Mutations in a nanobody modelled against a bacterial MoaD/ThiS family protein

The starting design was a 116-residue nanobody that sat with all three complementarity-determining regions (CDRs) against a bacterial MoaD/ThiS family protein. All structures and effects described here are unverified predictions from a structural model, not measurements.

Target: MSKISETAADKPHKEIILEYYGAIRESRGISRESVMTCAEDIDELFKELASQNLIPYPRNILSVAINDEFGSFSSVIKNGDKVVFMTPVAGG

Starting nanobody: QVQLVESGGGLVQPGGRLRLSCAASGFIRNIFLVQWYRQSPGTERELVAAIFILNGDPDYGDSVKGRFTISRDNAKTTVYLEMNSLKPEDTATYYCSARRRSREYWGRGTQVTVSS

This is the structural model for those sequences.
Amino acid sequence: MSKISETAADKPHKEIILEYYGAIRESRGISRESVMTCAEDIDELFKELASQNLIPYPRNILSVAINDEFGSFSSVIKNGDKVVFMTPVAGG
Amino acid sequence: QVQLVESGGGLVQPGGRLRLSCAASGFIRNIFLVQWYRQSPGTERELVAAIFILNGDPDYGDSVKGRFTISRDNAKTTVYLEMNSLKPEDTATYYCSARRRSREYWGRGTQVTVSS
């Protein structure tokens, strides 16, 4: 079998719903959007979004939630997942 | 099941203040997000404020930023909306909602009327 069929371009696309709150919502100018991605985990998704300047915050200060539960950047994402990136509490 | 009870609404003069409470029974530490919405007759519901329960991170609608403060108690059983410098345009029914595991729960609402 050709290894060409196993490239990142062969990974199934998934629709991820992004919700924005606080400073991130103010930066994006919208509260929600859908994105199509081949990312397998939150870290890959974040890198895609950061490369497009959609989330202009460093990874090390962000928390993440998936489907209303706190997760991590290593958390696997699935089609239809709702993902929230959060900055630390302002003044905390 | 999460049950939400709003309280603290009432009649107040312009420039006044009120504190709304949203008490959630039984499952507050499993609640992801609590939001306050408001609605006047003939209008769409407007997001007023939101708070992530675990870390206390808040968000505000543009029309209330700087005047309203959302918070939760240390036990994470009650969410508050402190409303200062109230204006007649803040008159509305205020609803709290809670999100838990992609389910959304709503209270019955509490009326706030700002009138001279």
């Amino acid at each position: 079998m050709s290894k060409i069929s196993e490239t990142a371009a062969d990974k199934p696309h998934k629709e991820i719903i992004l919700e924005y709150y606080g400073a991130i919502r103010e930066s994006r100018g919208i509260s929600r959007e859908s994105v199509m991605t081949c990312a397998e985990d939150i870290d890959e998704l974040f890198k895609e979004l950061a490369s497009q300047n959609l989330i202009p915050y460093p990874r090390n200060i962000l928390s993440v939630a998936i489907n209303d539960e706190f997760g991590s950047f290593s958390s696997v994402i699935k089609n239809g997942d709702k993902v929230v990136f959060m900055t630390p509490v302002a003044g905390g | 099941q999460v049950q939400l009870v709003e309280s603290g609404g009432g009649l107040v003069q312009p420039g006044g203040r009120l504190r709304l409470s949203c008490a959630a029974s039984g499952f507050i530490r499993n609640i992801f997000l609590v939001q306050w919405y408001r609605q006047s007759p003939g209008t769409e519901r407007e997001l007023v404020a939101a708070i992530f329960i675990l870390n206390g991170d808040p968000d505000y609608g543009d029309s209330v930023k700087g005047r309203f403060t959302i918070s939760r108690d240390n036990a994470k059983t009650t969410v508050y909306l402190e409303m200062n410098s109230l204006k007649p345009e803040d008159t509305a029914t205020y609803y709290c909602s809670a999100r838990r595991r992609s389910r959304e729960y709503w209270g019955r609402g509490t009326q706030v009327t700002v009138s001279s």

Residues are numbered sequentially along each chain, without an antibody numbering scheme. CDR1 and CDR2 covered a largely hydrophobic target surface that included Tyr21, Phe70, Val84 and Met86. CDR3 faced the target's acidic Glu19, Asp68 and Glu69, while CDR2 and the adjoining framework met its helical Arg25 and Glu26.

Each variant was compared with the parent sequence, the best design up to that point. Mutated residues always belong to the binder, and the residues they contact belong to the target.

Variant 1. CDR2 received isoleucine in place of Asn55, which packed on Val89, and threonine in place of Pro58, which grazed Gly22. Predicted binding moved upward, and this became the parent sequence. Ile55 lay against Phe70 and Met86, while Thr58 had no lasting contact. A nonpolar side chain plausibly suited that patch better than an amide, although neither mutation was tested alone.

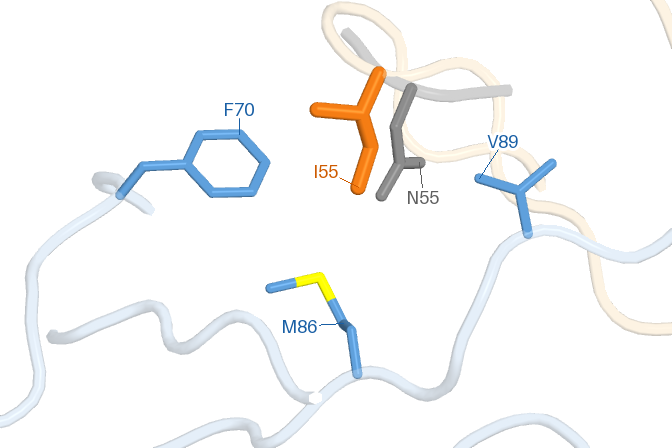
Isoleucine in place of Asn55, with target Phe70, Met86 and Val89; close-ups show old side chains in gray, new ones in orange and target residues in blue. These views use one predicted model apiece and draw its polar contacts as dashes; a bond that most other predictions lack is treated as absent in the text.

Variant 2. Isoleucine was put in place of CDR2 Leu54, which rested on Phe70. The binding outlook was likely neutral, and the parent sequence was kept. Ile54 held the same contact, as might be expected of an isomer, and the binder's Ala50 gained packing on Tyr21.

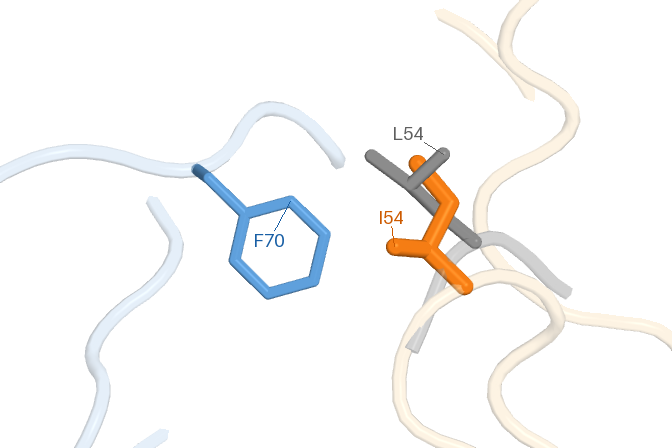
Isoleucine in place of Leu54, with target Phe70.

Variant 3. CDR1 received glycine in place of Asn30, which had no stable partner. The modelled hold was neither tighter nor looser, so the mutation was dropped. Gly30 also stayed clear of the target. Elsewhere, the binder's Asp59 packed on Arg25 and its Ser102 hydrogen-bonded to the Asn67 backbone, without evident benefit.

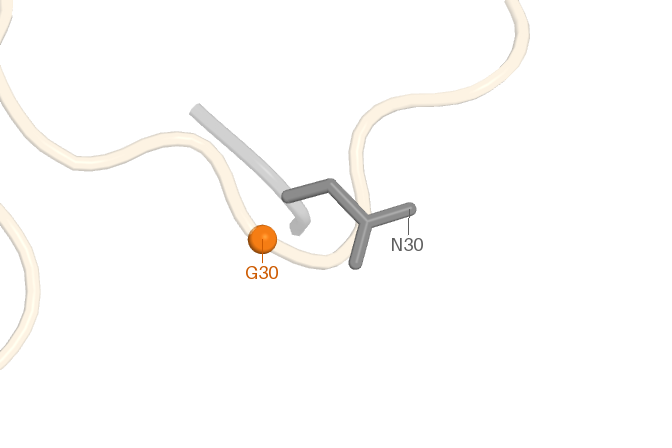
Glycine in place of Asn30, with no target residue near enough to draw.

Variant 4. CDR2 received tyrosine in place of Asp57, which brushed Met86, Thr87 and Val89, and threonine in place of Asp59. Asp59 packed on Tyr21 and Gly22, hydrogen-bonded to the Gly22 backbone and formed a salt bridge with Arg25. The pair greatly weakened predicted binding and was discarded. Tyr57 hydrogen-bonded to Thr87 and packed on Val89, but Thr59 kept only Tyr21, and the binder's Phe52 lost Val84. Losing the carboxylate's polar bonds may have outweighed the gains.

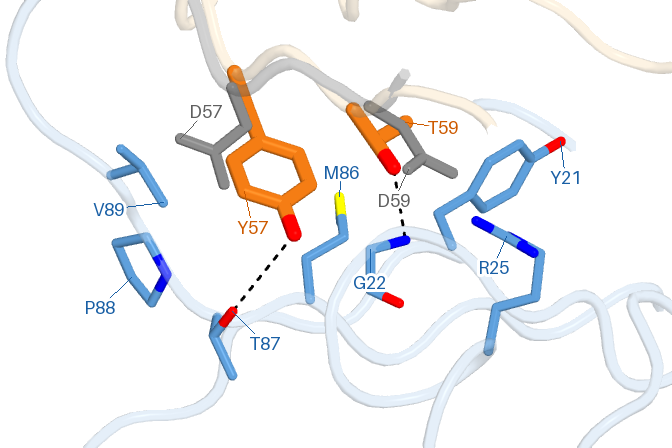
Tyrosine in place of Asp57 and threonine in place of Asp59, with target Tyr21, Gly22, Arg25 and Met86 to Val89.

Variant 5. This carried tyrosine in place of CDR1 Leu33, tryptophan in place of Phe52 and histidine in place of CDR3 Arg99. Leu33 touched Tyr21, Phe52 packed on Tyr21, Val84 and Met86, and Arg99 formed salt bridges with Glu19 and Asp68. Predicted binding fell sharply, and the parent sequence stood. The model could not place the variant reliably. Crowding around Tyr21 and the loss of positive charge were both possible causes.

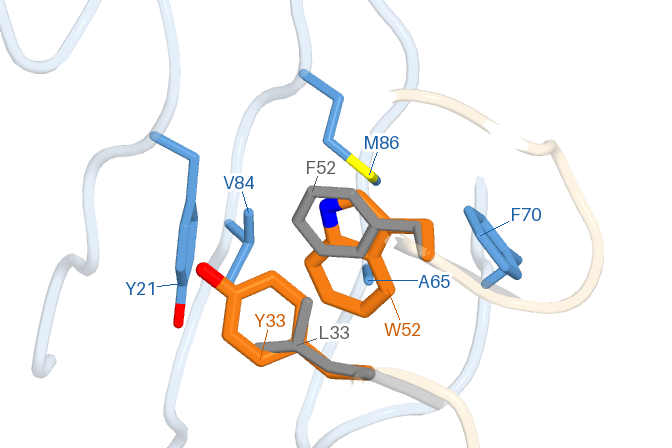
Tryptophan in place of Phe52 and tyrosine in place of Leu33, overlaid on the parent's pose, with target Tyr21, Ala65, Phe70, Val84 and Met86.

Variant 6. The mutations were leucine in place of Asp59, lysine in place of Arg99 and asparagine in place of CDR3 Arg101. These residues had formed salt bridges with Arg25, with Glu19 and Asp68, and with Glu69, respectively. The binding outlook was likely very negative, and none was retained. No dependable pose emerged, perhaps because several charge pairs were disturbed together, so lysine itself could not be judged.

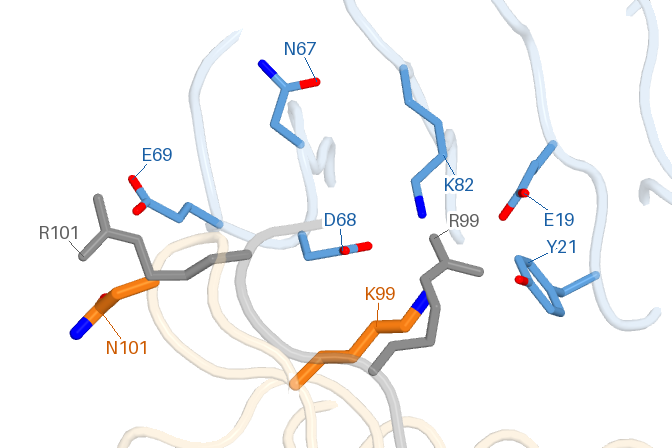
Lysine in place of Arg99 and asparagine in place of Arg101, with target Glu19, Tyr21, Asn67, Asp68, Glu69 and Lys82.

Variant 7. This combined threonine in place of CDR1 Ile28, which had no steady partner, isoleucine in place of Leu54, on Phe70, and leucine in place of Asp57, which skimmed Met86, Thr87 and Val89. The modelled hold was tighter, and all three entered the parent sequence. Leu57 packed on Met86, Ile54 stayed on Phe70, Thr28 remained free, and the binder's Ser102 bonded to the Asn67 backbone. Since Ile54 alone had been neutral, hydrophobic packing by Leu57 was a plausible but unisolated explanation.

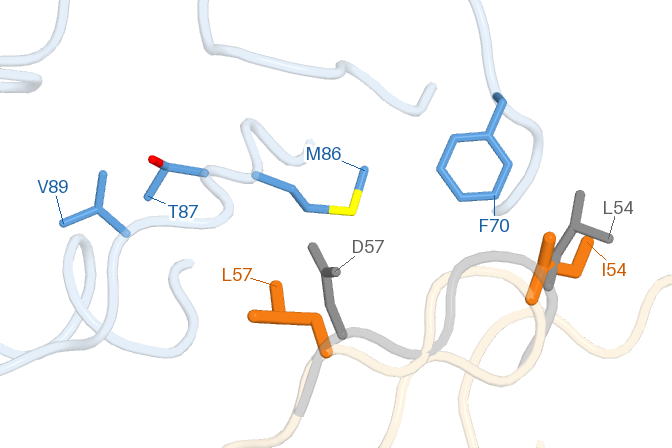
Leucine in place of Asp57 and isoleucine in place of Leu54, with target Phe70, Met86, Thr87 and Val89.

Variant 8. CDR3 received tyrosine in place of Arg99, which paired with Glu19 and Asp68 and hydrogen-bonded to Tyr21, and leucine in place of Arg101, which paired with Glu69. The mutations were predicted to weaken binding severely and were dropped. The binder's position became uncertain, probably because uncharged side chains could not complement the acidic patch.

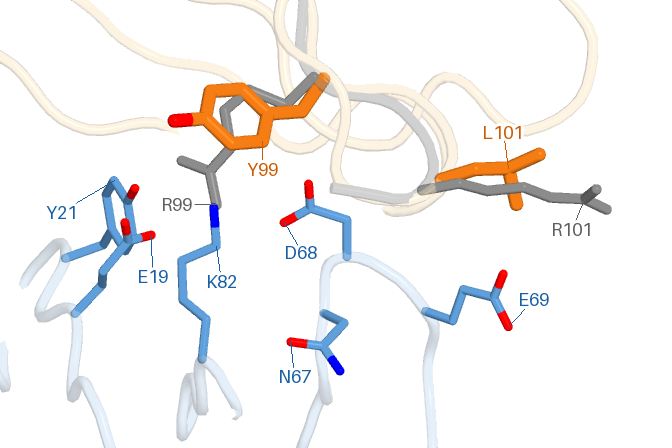
Tyrosine in place of Arg99 and leucine in place of Arg101, overlaid on the parent's pose, with target Glu19, Tyr21, Asn67 to Glu69 and Lys82.

Variant 9. Proline was put in place of CDR3 Arg100, which only grazed Asp68. Predicted binding moved steeply downward, and arginine was kept. Pro100 grazed Asp68 too, so contacts did not explain the result. Proline restricts the backbone and may have strained the loop between the binder's Arg99 and Arg101.

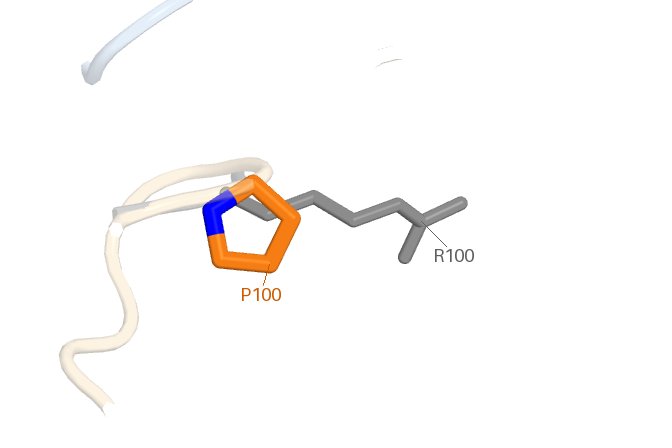
Proline in place of Arg100, with no target residue near enough to draw.

Variant 10. This carried valine in place of Ile55, on Phe70 and Met86, phenylalanine in place of Leu57, on Met86, and tyrosine in place of Arg99, the partner of Glu19 and Asp68. The binding outlook was likely very poor, leaving the parent sequence unchanged. No convincing complex was obtained. Loss of the arginine, shared with variant 8, was a reasonable suspect, though the CDR2 mutations may have contributed.

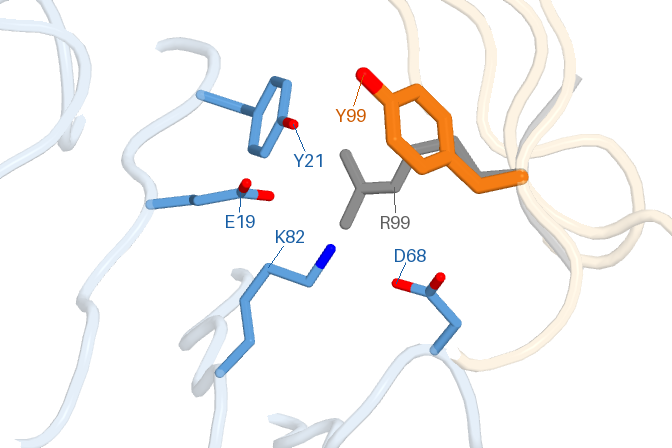
Tyrosine in place of Arg99, overlaid on the parent's pose, with target Glu19, Tyr21, Asp68 and Lys82.

Variant 11. Valine was put in place of both Phe52, which lay on Tyr21, Val84 and Met86, and Asp59, which bonded to Gly22 and Arg25. The modelled hold was far looser, and the variant was discarded. Its placement was unresolved. Valine presumably could neither fill the ring's space nor make the carboxylate's bonds.

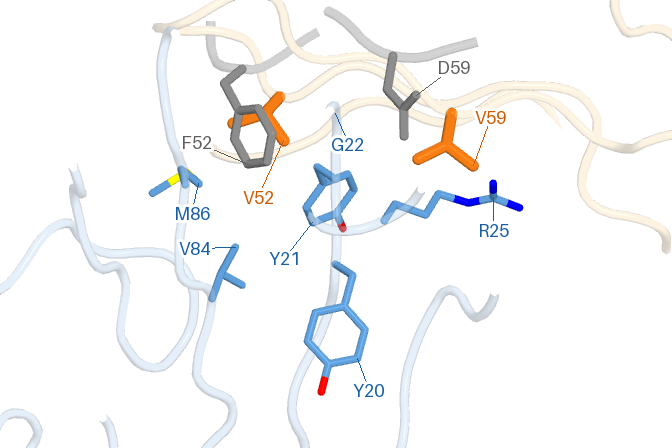
Valine in place of Asp59 and Phe52, with target Tyr20 to Gly22, Arg25, Val84 and Met86.

Variant 12. Glycine in place of Asn30, still without a partner, was tried on the current parent sequence. It had essentially no effect on predicted binding and was not kept. Gly30 again made no lasting contact, consistent with a position outside the interface.

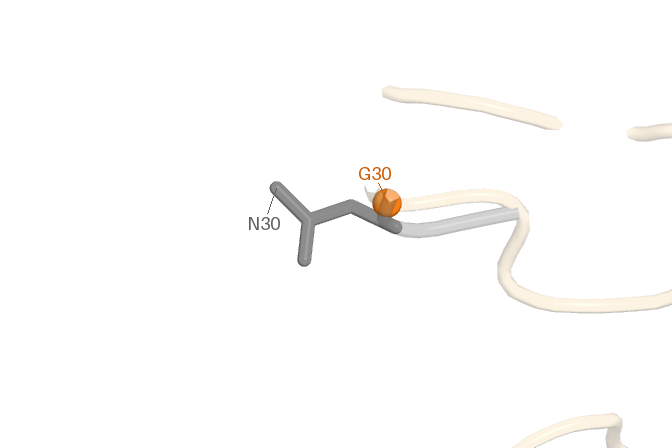
Glycine in place of Asn30, with no target residue within drawing range.

Variant 13. Tyrosine was put in place of Phe52, which packed on Tyr21, Val84 and Met86. Predicted binding dropped sharply, and phenylalanine was kept. One added hydroxyl left the model without a reliable pose, suggesting a snug, nonpolar site with little tolerance for extra bulk or polarity.

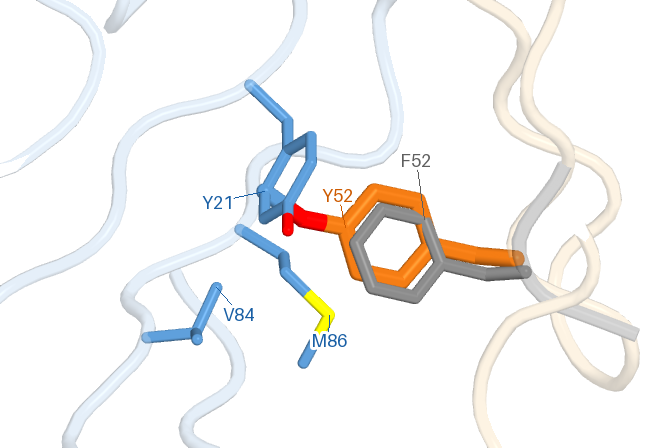
Tyrosine in place of Phe52, with target Tyr21, Val84 and Met86.

Variant 14. Arginine was put in place of Ile54, which rested on Phe70. The binding outlook was likely positive, and Arg54 joined the parent sequence. It packed on the same residue, so contacts alone did not explain the gain. Arginine can lie favorably against an aromatic ring, and its charge may have suited the acidic residues preceding target Phe70.

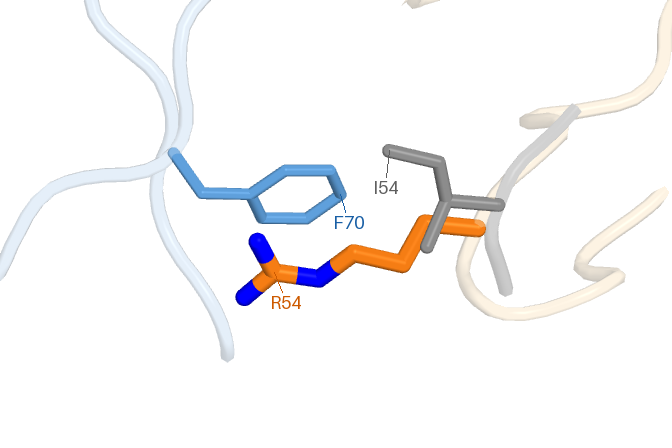
Arginine in place of Ile54, with target Phe70.

Variant 15. CDR3 received glycine in place of Ser102, which hydrogen-bonded to the Asn67 backbone and, through its own backbone, to Asp68. The modelled hold was about as tight as before, and the parent sequence stood. Gly102 kept only the Asp68 bond, and the binder's Lys65 neared the like-charged Arg25. The serine hydroxyl appeared dispensable.

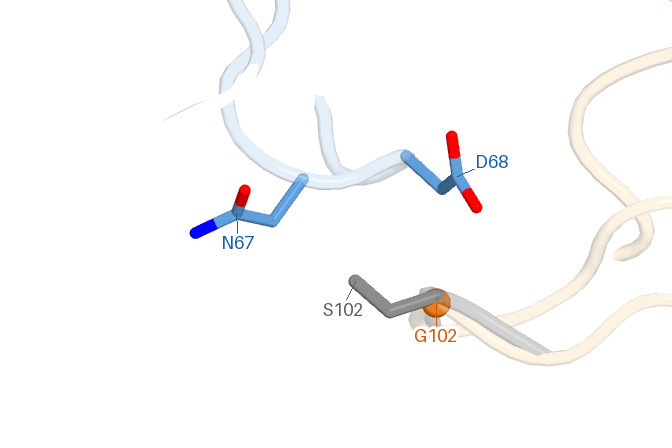
Glycine in place of Ser102, with target Asn67 and Asp68.

Variant 16. This carried serine in place of Ile55, which packed on Phe70 and Met86, and proline in place of Asp59, which bonded to Gly22 and Arg25. The pair greatly weakened predicted binding and was dropped. The model found no trustworthy arrangement, plausibly because hydrophobic packing and a polar anchor were removed together.

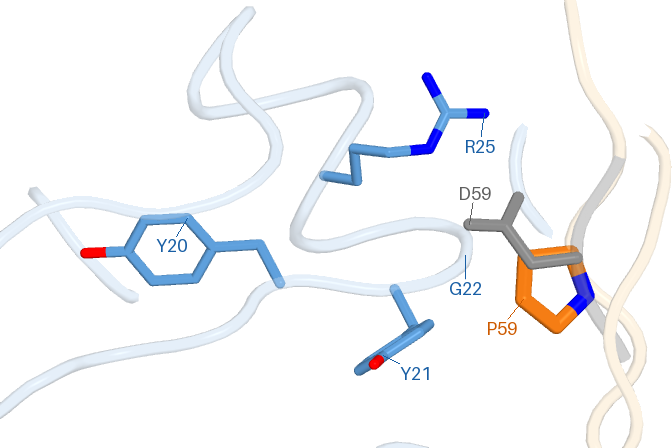
Proline in place of Asp59, overlaid on the parent's pose, with target Tyr20 to Gly22 and Arg25.

Variant 17. Leucine in place of CDR1 Phe32, which packed on Ala65, Asp68 and Phe70, was combined with glycine in place of Ser102, which bonded to Asn67 and Asp68. Predicted binding moved upward, and both entered the parent sequence. Leu32 kept the same partners. The binder's Gly102 and Arg101 formed backbone-to-backbone hydrogen bonds with Asn67 and Asp68, respectively, while its Arg99 lost the bond to Tyr21. Gly102 alone had been neutral, so the smaller Leu32, perhaps together with it, may have let CDR3 settle more favorably.

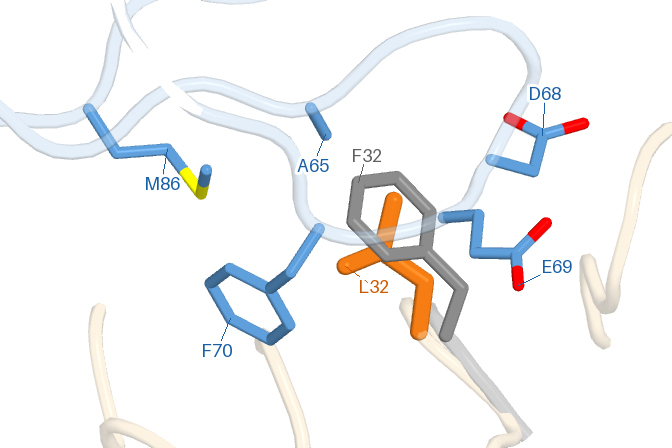
Leucine in place of Phe32, with target Ala65, Asp68, Glu69, Phe70 and Met86.

Variant 18. The mutations were proline in place of CDR2 Gly56, which grazed Val89, phenylalanine in place of Leu57, on Met86, and tryptophan in place of CDR3 Arg103, which grazed Asp68. The binding outlook was likely strongly negative, and none was kept. Pro56 packed on Pro88, Phe57 spread over Tyr21, Gly22, Met86 and Thr87, and Trp103 stayed marginal, but the binder's Arg101 lost its backbone bond to Asp68. The added packing may have come at the cost of loop geometry.

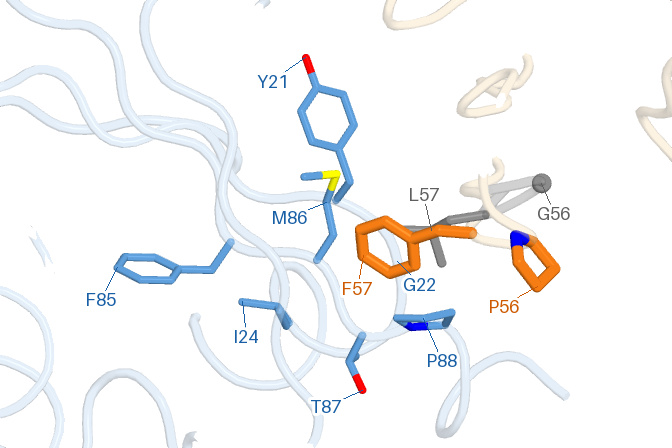
Phenylalanine in place of Leu57 and proline in place of Gly56, with target Tyr21, Gly22, Ile24 and Phe85 to Pro88.

Variant 19. This carried isoleucine in place of Leu32, on Ala65, Asp68 and Phe70, and asparagine in place of Ile55, on Phe70 and Met86. The modelled hold was looser, and the parent sequence was retained. Ile32 exchanged Ala65 for Glu69, Asn55 only brushed Met86 and Val89, and the binder's Phe52 lost Val84. Poorer hydrophobic packing was the likely cause, though the mutations were not separated.

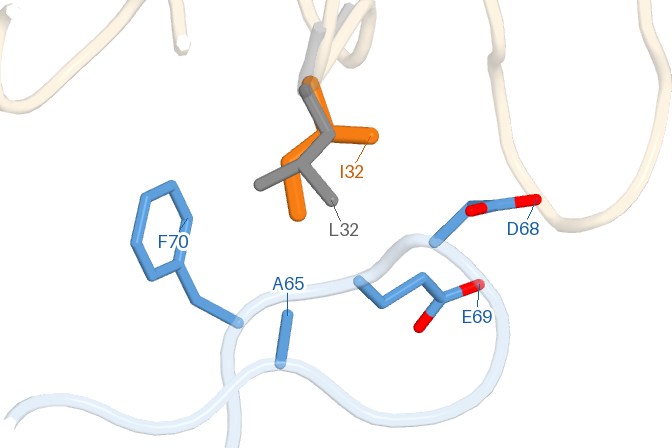
Isoleucine in place of Leu32, with target Ala65, Asp68, Glu69 and Phe70.

The best design was variant 17, which had a confidently modelled interface and was predicted to bind far better than the starting nanobody. It carried Thr28, Leu32, Arg54, Ile55, Leu57, Thr58 and Gly102.

Final nanobody: QVQLVESGGGLVQPGGRLRLSCAASGFTRNILLVQWYRQSPGTERELVAAIFIRIGLTDYGDSVKGRFTISRDNAKTTVYLEMNSLKPEDTATYYCSARRRGREYWGRGTQVTVSS

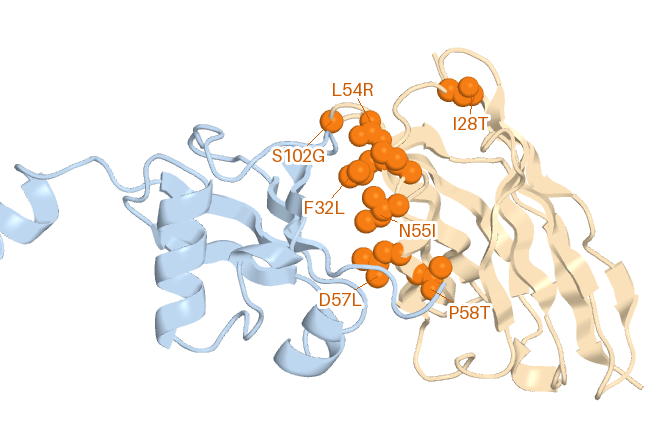
The final complex, with the target in pale blue, the binder in pale orange and side chains differing from the start as orange spheres.

For this target, the predictions favored a closely fitted hydrophobic center flanked by complementary charges. The binder's Phe52 covered Tyr21, Val84 and Met86, supported by aliphatic Leu32, Leu33, Ile55 and Leu57, with Arg54 against Phe70. On one flank, the binder's acidic Asp59 engaged Gly22 and Arg25, and its framework Tyr60 and Lys65 met Arg25 and Glu26. On the other, its basic Arg99 and Arg101 paired with Glu19, Asp68 and Glu69, and the CDR3 backbone bonded to Asn67 and Asp68.

The clearest mutations to avoid were tyrosine at binder position 52 and proline at 100, each of which alone caused a large predicted loss. Every variant that replaced Asp59, Arg99 or Arg101 also fared far worse, as did those with an aromatic residue at 57, and small polar residues at 55 were disfavored. Those changes always came with others, so their individual costs remained uncertain.